# Fitting a minibinder to a cytochrome c biogenesis protein

The surface this minibinder covers is mostly loops, rich in methionine and proline, beside a few strands carrying aromatic, aliphatic and basic side chains. It belongs to a cytochrome c-type biogenesis protein H Ig-like domain-containing protein from Halobacteriovoraceae. All structures and binding effects here are computed, not measured.

Target: MNIIKLSILSVIMYAAFSVQAESLSGIVNIKGKVPKGTLYIFAKKFGSAMPMPLAVQRIESPKYPVKFMLDESKKMIPSIPFKGPFVIVARISPSGSAMDKTGVEVKTSKPISLGAKDIQLTLIGNQ

Starting binder: MSEEEWKKELLPFWLKEMKRYVKERKKNPPPPGDPGYDPEEEFKYFIAYLKYLKEQLPNDEEAAEIDELIEEEIKEHKQ

Predicted structure:
Amino acid sequence: MNIIKLSILSVIMYAAFSVQAESLSGIVNIKGKVPKGTLYIFAKKFGSAMPMPLAVQRIESPKYPVKFMLDESKKMIPSIPFKGPFVIVARISPSGSAMDKTGVEVKTSKPISLGAKDIQLTLIGNQ
Amino acid sequence: MSEEEWKKELLPFWLKEMKRYVKERKKNPPPPGDPGYDPEEEFKYFIAYLKYLKEQLPNDEEAAEIDELIEEEIKEHKQ
């Protein structure tokens, strides 16, 4: 039966994915009316003034609440270590460009350690 | 579009932001000793970012701009 073969493949793929020690995850919510647009989620080094982030996730058609995960696959530069402490930034880009800062943005306030799983970010719009 | 492709599309934006950062830092130097600030790590990351940008951007004019930023950062770090 094709159903049994699909179930076995799902279990194997799930088991291979279980070793995930070097990531950041959480949820982006909204409150109030925010502009439509692409959602960018950045991991930056906490305390750094460096404008370029360590890692970026782009979500073109976000449906809130948005679950996110930043790991080695999301790094901007392969040769730079993905290690904390971090600040996590969520930004809505109405034009879809990462350069567009005309939307709304929120940042974590406390330093975030690698492996943090329940990062909560709320984008607050106008009412 | 793959993640690697859209990340590469961001690289000219990041070069622009790195140039702006250098200009702003000269006007308003960060105070030493801020919590979480590590000047050796900042220097290493700054150089690594610029070298990567130089590798990926095909333009000779941009490469020269990046070399100038690298030279300036090395000079400032030695102070």
């Amino acid at each position: 039966m094709n159903i049994i073969k699909l179930s076995i493949l799902s279990v194997i793929m799930y088991a291979a994915f279980s070793v995930q020690a070097e990531s950041l995850s959480g949820i982006v919510n909204i409150k109030g009316k925010v502009p439509k647009g692409t959602l960018y989620i950045f991991a930056k080094k906490f305390g750094s003034a460096m404008p370029m982030p360590l890692a970026v996730q782009r979500i073109e058609s976000p449906k809130y609440p948005v679950k996110f995960m930043l790991d080695e696959s999301k790094k901007m530069i392969p040769s730079i270590p993905f290690k904390g402490p971090f600040v996590i930034v969520a930004r809505i880009s109405p034009s879809g460009s990462a350069m567009d800062k005309t939307g709304v943005e929120v940042k974590t306030s406390k330093p975030i350690s690698l492996g943090a799983k329940d990062i909560q970010l709320t984008l607050i719009g106008n009412q | 579009m793959s993640e690697e492709e859209w990340k590469k599309e961001l690289l000219p934006f990041w070069l622009k932001e790195m140039k702006r950062y250098v200009k702003e830092r000269k006007k308003n130097p960060p105070p030493p000793g801020d919590p979480g600030y590590d000047p050796e790590e900042e220097f290493k990351y700054f150089i690594a970012y610029l070298k990567y940008l130089k590798e990926q951007l095909p333009n000779d004019e941009e490469a020269a701009e990046i070399d100038e930023l690298i030279e300036e950062e090395i000079k400032e770090h030695k102070q």

The 79-residue binder meets the target with two helices. Each candidate carries substitutions in the reference, the best design so far, which stays in place unless a replacement is named.

## 1. Positions 7 and 14

Problem: What do K to R at position 7 and W to Y at position 14 do?

Solution: The pair is predicted to boost binding greatly and becomes the reference. In the first helix, R7 adds packing on target V56, though it drops a backbone hydrogen bond to K75. Y14 gives up target F42 but reaches M76 and M99, whose flexible side chains suit an aromatic ring. Neither substitution can be credited alone.

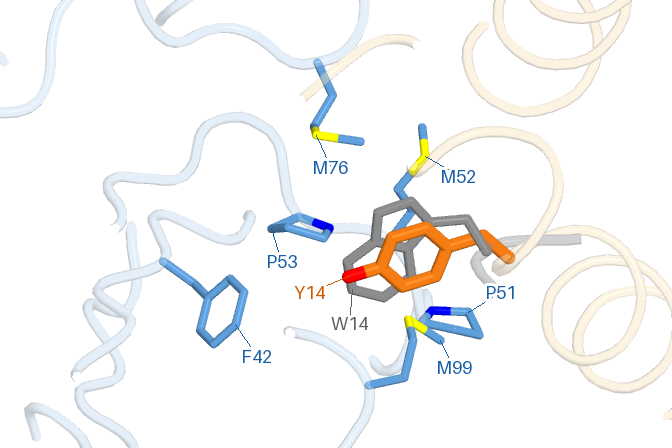
W to Y at position 14 near target F42, M76 and M99, with the old side chain gray, the new orange and the target blue. These views use one predicted model apiece and draw its polar contacts as dashes; the text goes by what most predictions agree on, which may be fewer bonds.

## 2. Positions 6 and 42

Problem: How do W to E at position 6 and E to L at position 42 fare?

Solution: The predicted loss is large. W6 packs on the target's strand residues Y40, V56 and R58, while glutamate offers only a salt bridge to R58, probably a poor trade. L42, in the second helix, also shifts from target M50 to S48.

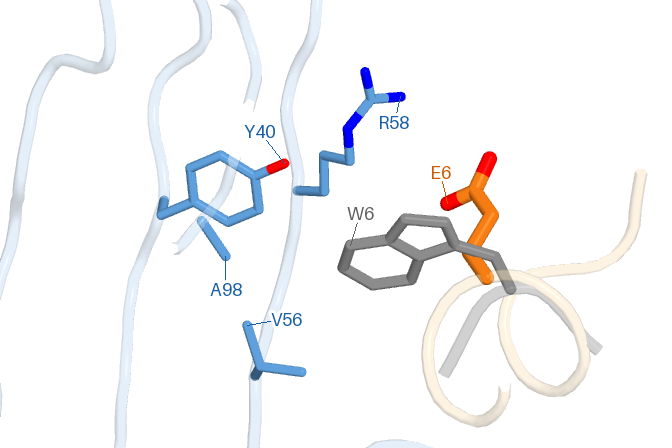
W to E at position 6, with target Y40, V56 and R58.

## 3. Positions 3 and 41

Problem: What follows from E to A at position 3 and E to V at position 41?

Solution: Predicted binding falls sharply. Uncharged side chains cannot keep the salt bridges from E3 to target R58 and from E41 to target K45. The binder also shifts, so the cause is hard to localize.

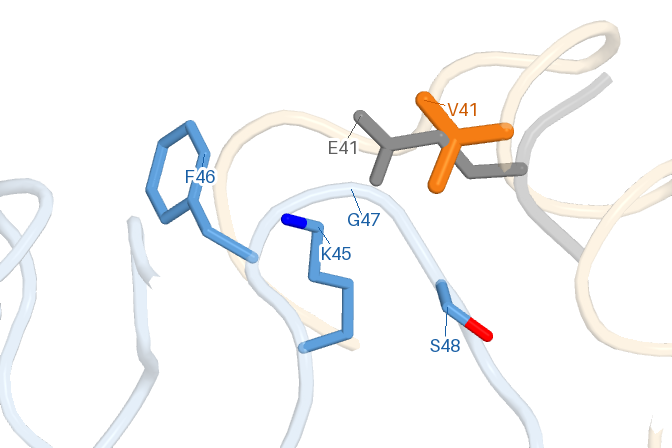
E to V at position 41 near target K45, with the old binder laid onto the new pose.

## 4. Position 17

Problem: What about E to L at position 17?

Solution: It is predicted to diminish binding greatly. Both side chains pack on target P51, so local contacts don't explain this. Elsewhere, binder E3 loses its salt bridge.

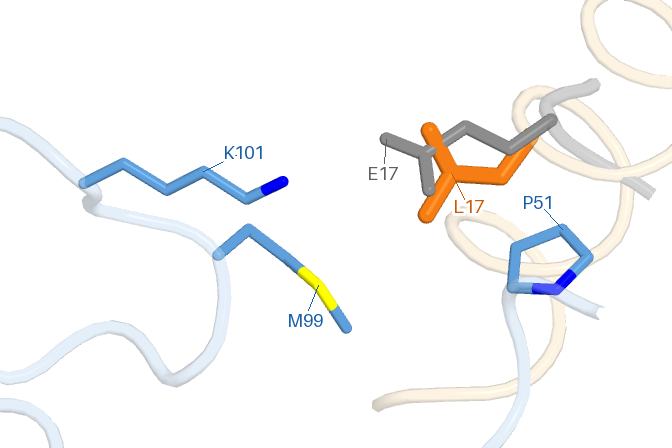
E to L at position 17, with target P51, M99 and K101.

## 5. Positions 10 and 42

Problem: How do L to N at position 10 and E to Q at position 42 compare?

Solution: They bring a large predicted loss. L10 rests on target M76 and A98, whereas polar asparagine only grazes A98. Q42 trades target M50 for a hydrogen bond to S48. Lost nonpolar packing at either site could be responsible.

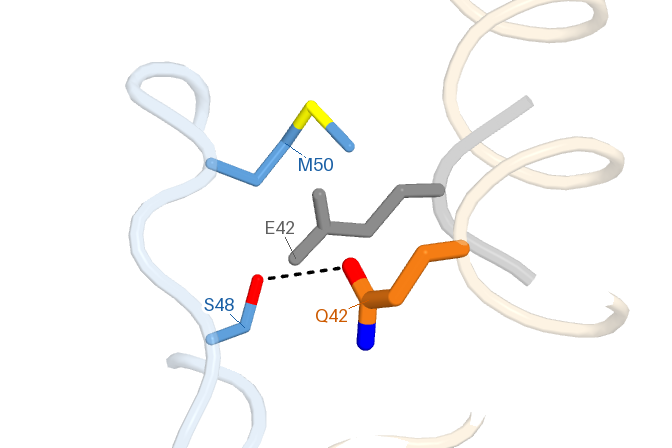
E to Q at position 42, with target S48 and M50.

## 6. Positions 14 and 36

Problem: What comes of Y to R at position 14 and G to D at position 36?

Solution: Modelled binding drops steeply. Of the tyrosine's proline and methionine partners on the target, arginine keeps only P53, suggesting that charge suits this patch poorly. D36, in a binder loop, gains packing on target F46, and its share is unknown.

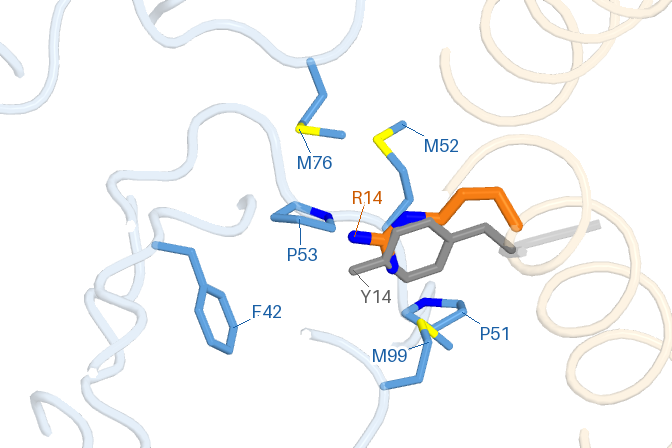
Y to R at position 14, with target P51, M52, P53, M76 and M99.

## 7. Position 13

Problem: What does F to W at position 13 change?

Solution: A large loss is predicted. The bigger ring keeps target M99 and adds K101, but binder Y45 loses contacts with target M50 and M52. The extra bulk may disturb how the binder sits.

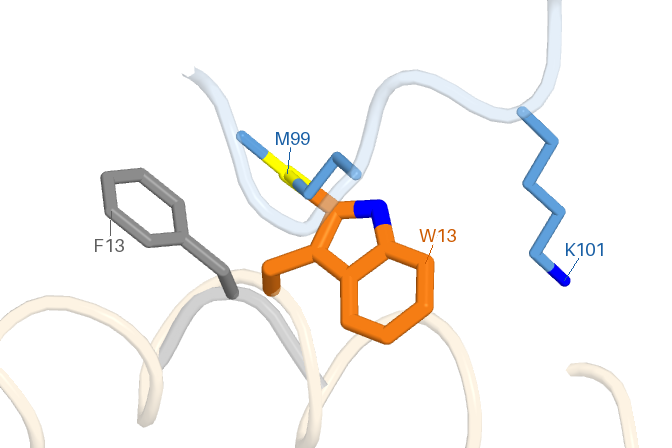
F to W at position 13, with target M99 and K101.

## 8. Position 21

Problem: Does Y to F at position 21 matter?

Solution: Predicted binding holds level. Both rings lie against target A49, M50 and P51, so the hydroxyl appears dispensable.

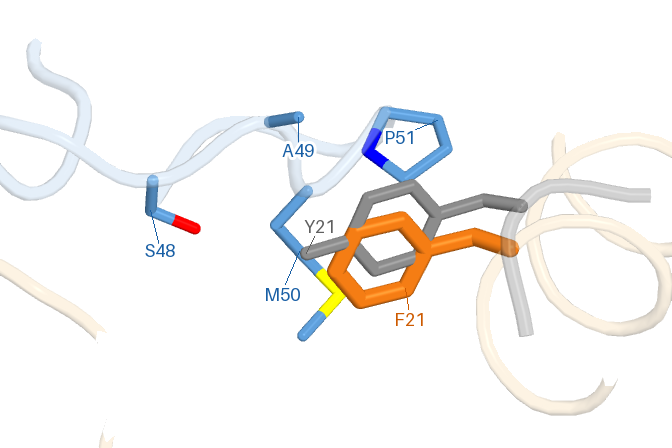
Y to F at position 21, with target A49, M50 and P51.

## 9. Positions 45 and 52

Problem: What happens with Y to Q at position 45 and Y to F at position 52?

Solution: Together they are predicted to diminish binding greatly. Q45 keeps target M50 and hydrogen-bonds to S48, but loses M52, L54, I80 and two backbone hydrogen bonds. F52 still packs on target I77 and P78. The contacts change mostly at position 45, though that does not establish the cause.

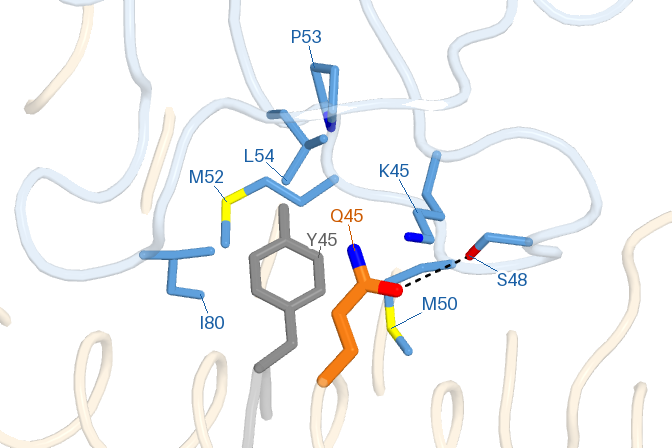
Y to Q at position 45, with target S48, M50, M52, L54 and I80.

## 10. Position 41

Problem: What is the effect of E to W at position 41?

Solution: This is a predicted gain, and the candidate becomes the reference. The salt bridge to target K45 gives way to packing on K45 and L54. Lysine has a long hydrocarbon stem, and covering it with a broad ring may be worth more than pairing with its charge.

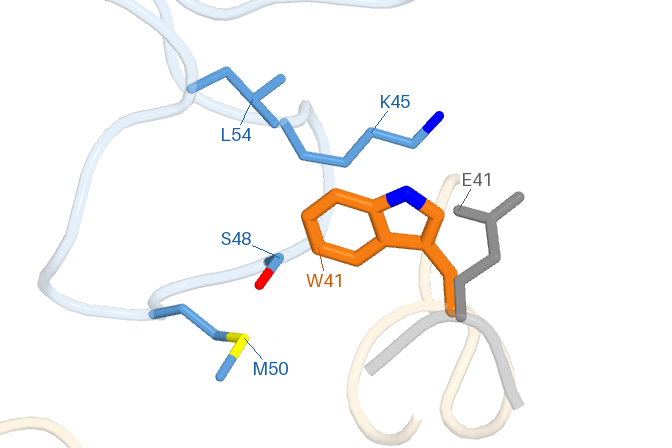
E to W at position 41, with target K45 and L54.

## 11. Position 13

Problem: How does F to E at position 13 fare?

Solution: Computed binding is essentially unchanged. Glutamate still packs on target M99, so this contact apparently needs no ring.

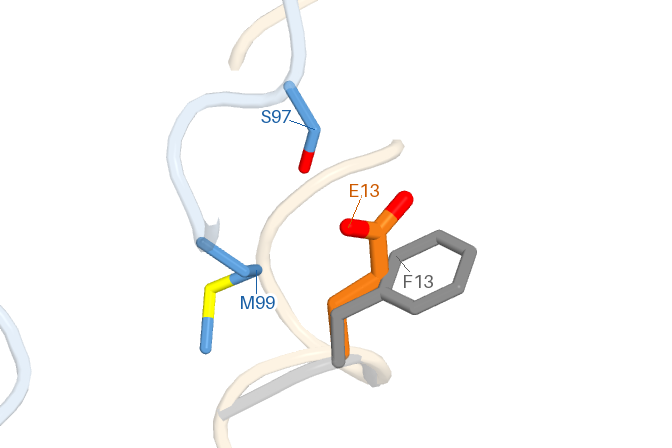
F to E at position 13, with target S97 and M99.

## 12. Positions 18 and 41

Problem: What about M to L at position 18 with W to E at position 41?

Solution: The result is a large predicted loss. Shorter L18 keeps target M50 and P51 but misses M52. E41 restores the salt bridge to target K45 at the expense of packing; that undoes the gain of candidate 10 and probably explains part of the drop.

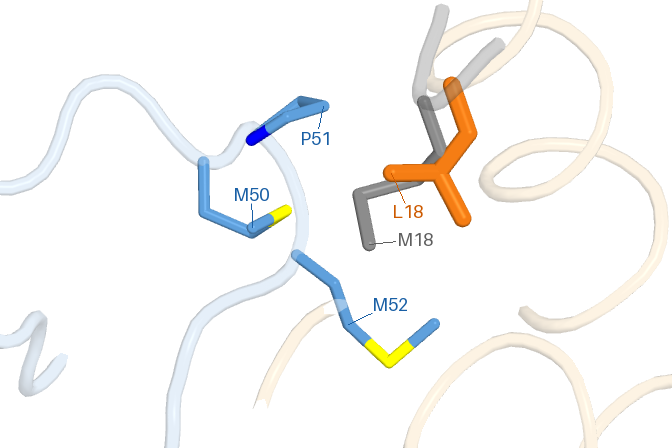
M to L at position 18, with target M50, P51 and M52.

## 13. Position 7

Problem: What does R to E at position 7 do?

Solution: It is predicted to diminish binding sharply. Arginine packs on target V56, K74 and M76 and hydrogen-bonds to the backbone of S73 and K75. Glutamate only brushes V56 and K74. Despite the nearby lysines, reach and hydrogen-bond donors seem to matter more than opposite charge.

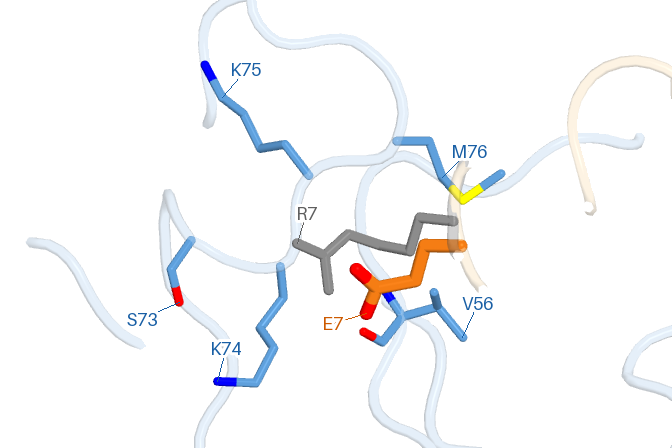
R to E at position 7, with target V56, S73, K74, K75 and M76.

## 14. Positions 22 and 49

Problem: What follows from V to A at position 22 and Y to S at position 49?

Solution: A loss is predicted. V22 has only a marginal contact to give up, with target M50. Y49 packs on target M52 and I77, which little serine scarcely reaches, making it the likelier cause.

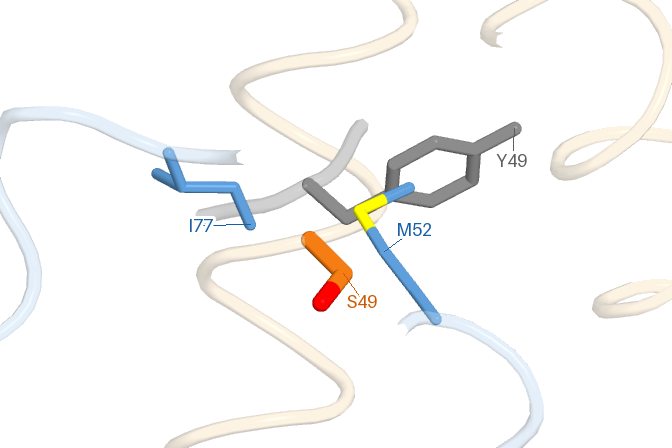
Y to S at position 49, with target M52 and I77.

## 15. Positions 11 and 13

Problem: How do L to Y at position 11 and F to E at position 13 combine?

Solution: They give a large predicted loss. E13 keeps target M99 and is neutral alone, which points to Y11. The tyrosine leaves target M52 to pack on M76 and hydrogen-bond to its backbone, while binder R7 switches backbone partners, perhaps through crowding.

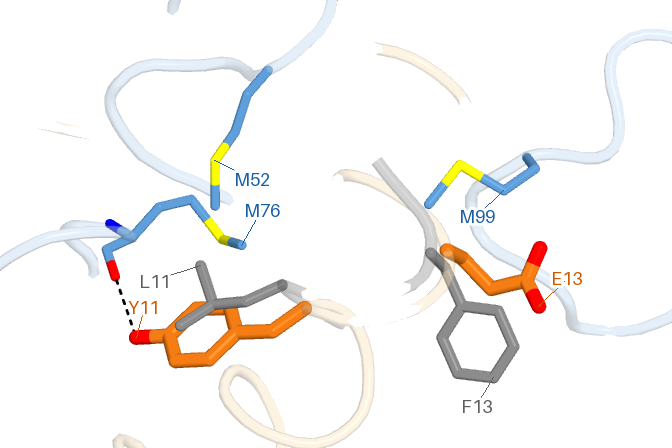
L to Y at position 11 and F to E at position 13, with target M52, M76 and M99.

## 16. Positions 11 and 42

Problem: And L to Y at position 11 with E to D at position 42?

Solution: Predicted binding again falls steeply. Y11 moves to target M76 and binder R7 rearranges as before, strengthening the suspicion about tyrosine. Shorter D42 also trades target M50 for a backbone hydrogen bond to A49.

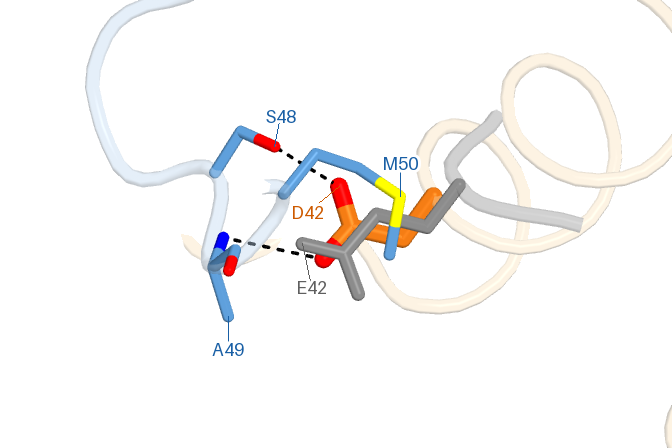
E to D at position 42, with target S48, A49 and M50.

## 17. Position 45

Problem: What does Y to N at position 45 change?

Solution: Predicted binding stays about the same. Asparagine retains target M50 and I80 but loses M52, L54, I77 and a backbone hydrogen bond to P53. The contacts don't explain this tolerance, and it cautions against blaming candidate 9 simply on the missing ring.

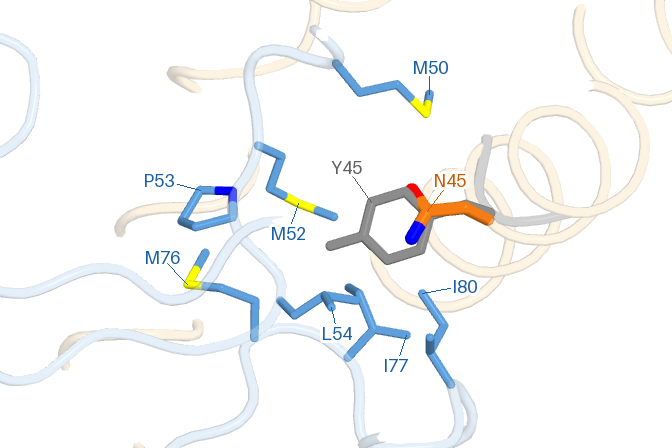
Y to N at position 45, with target M50, M52, L54, I77 and I80.

## What this target wants

The best design is candidate 10, a large predicted gain over the start. It carries K to R at position 7, W to Y at position 14 and E to W at position 41.

Final binder: MSEEEWRKELLPFYLKEMKRYVKERKKNPPPPGDPGYDPEWEFKYFIAYLKYLKEQLPNDEEAAEIDELIEEEIKEHKQ

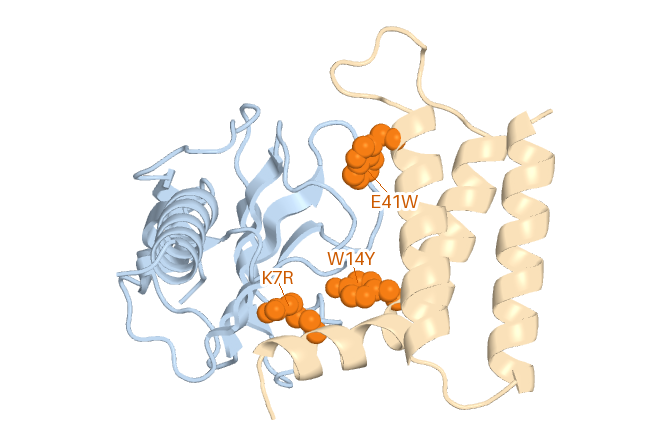
The final complex, with the target pale blue, the binder pale orange and substituted side chains as orange spheres.

The predictions favor a long hydrogen-bond donor, R7, beside the target's S73–M76 backbone, and a broad ring, W41, over target K45 and L54. They also favor keeping E17, for reasons less clear.

Evidence from paired substitutions suggests aromatic binder residues at 6, 14 and 49 and flexible or aliphatic ones at 10, 11 and 18, covering the target's strands, methionines and prolines. Binder position 21 accepts phenylalanine, 13 glutamate and 45 asparagine.

The predictions argue against glutamate at 7, leucine at 17, tryptophan at 13 and probably tyrosine at 11. They also discourage giving up nonpolar packing just to make a salt bridge.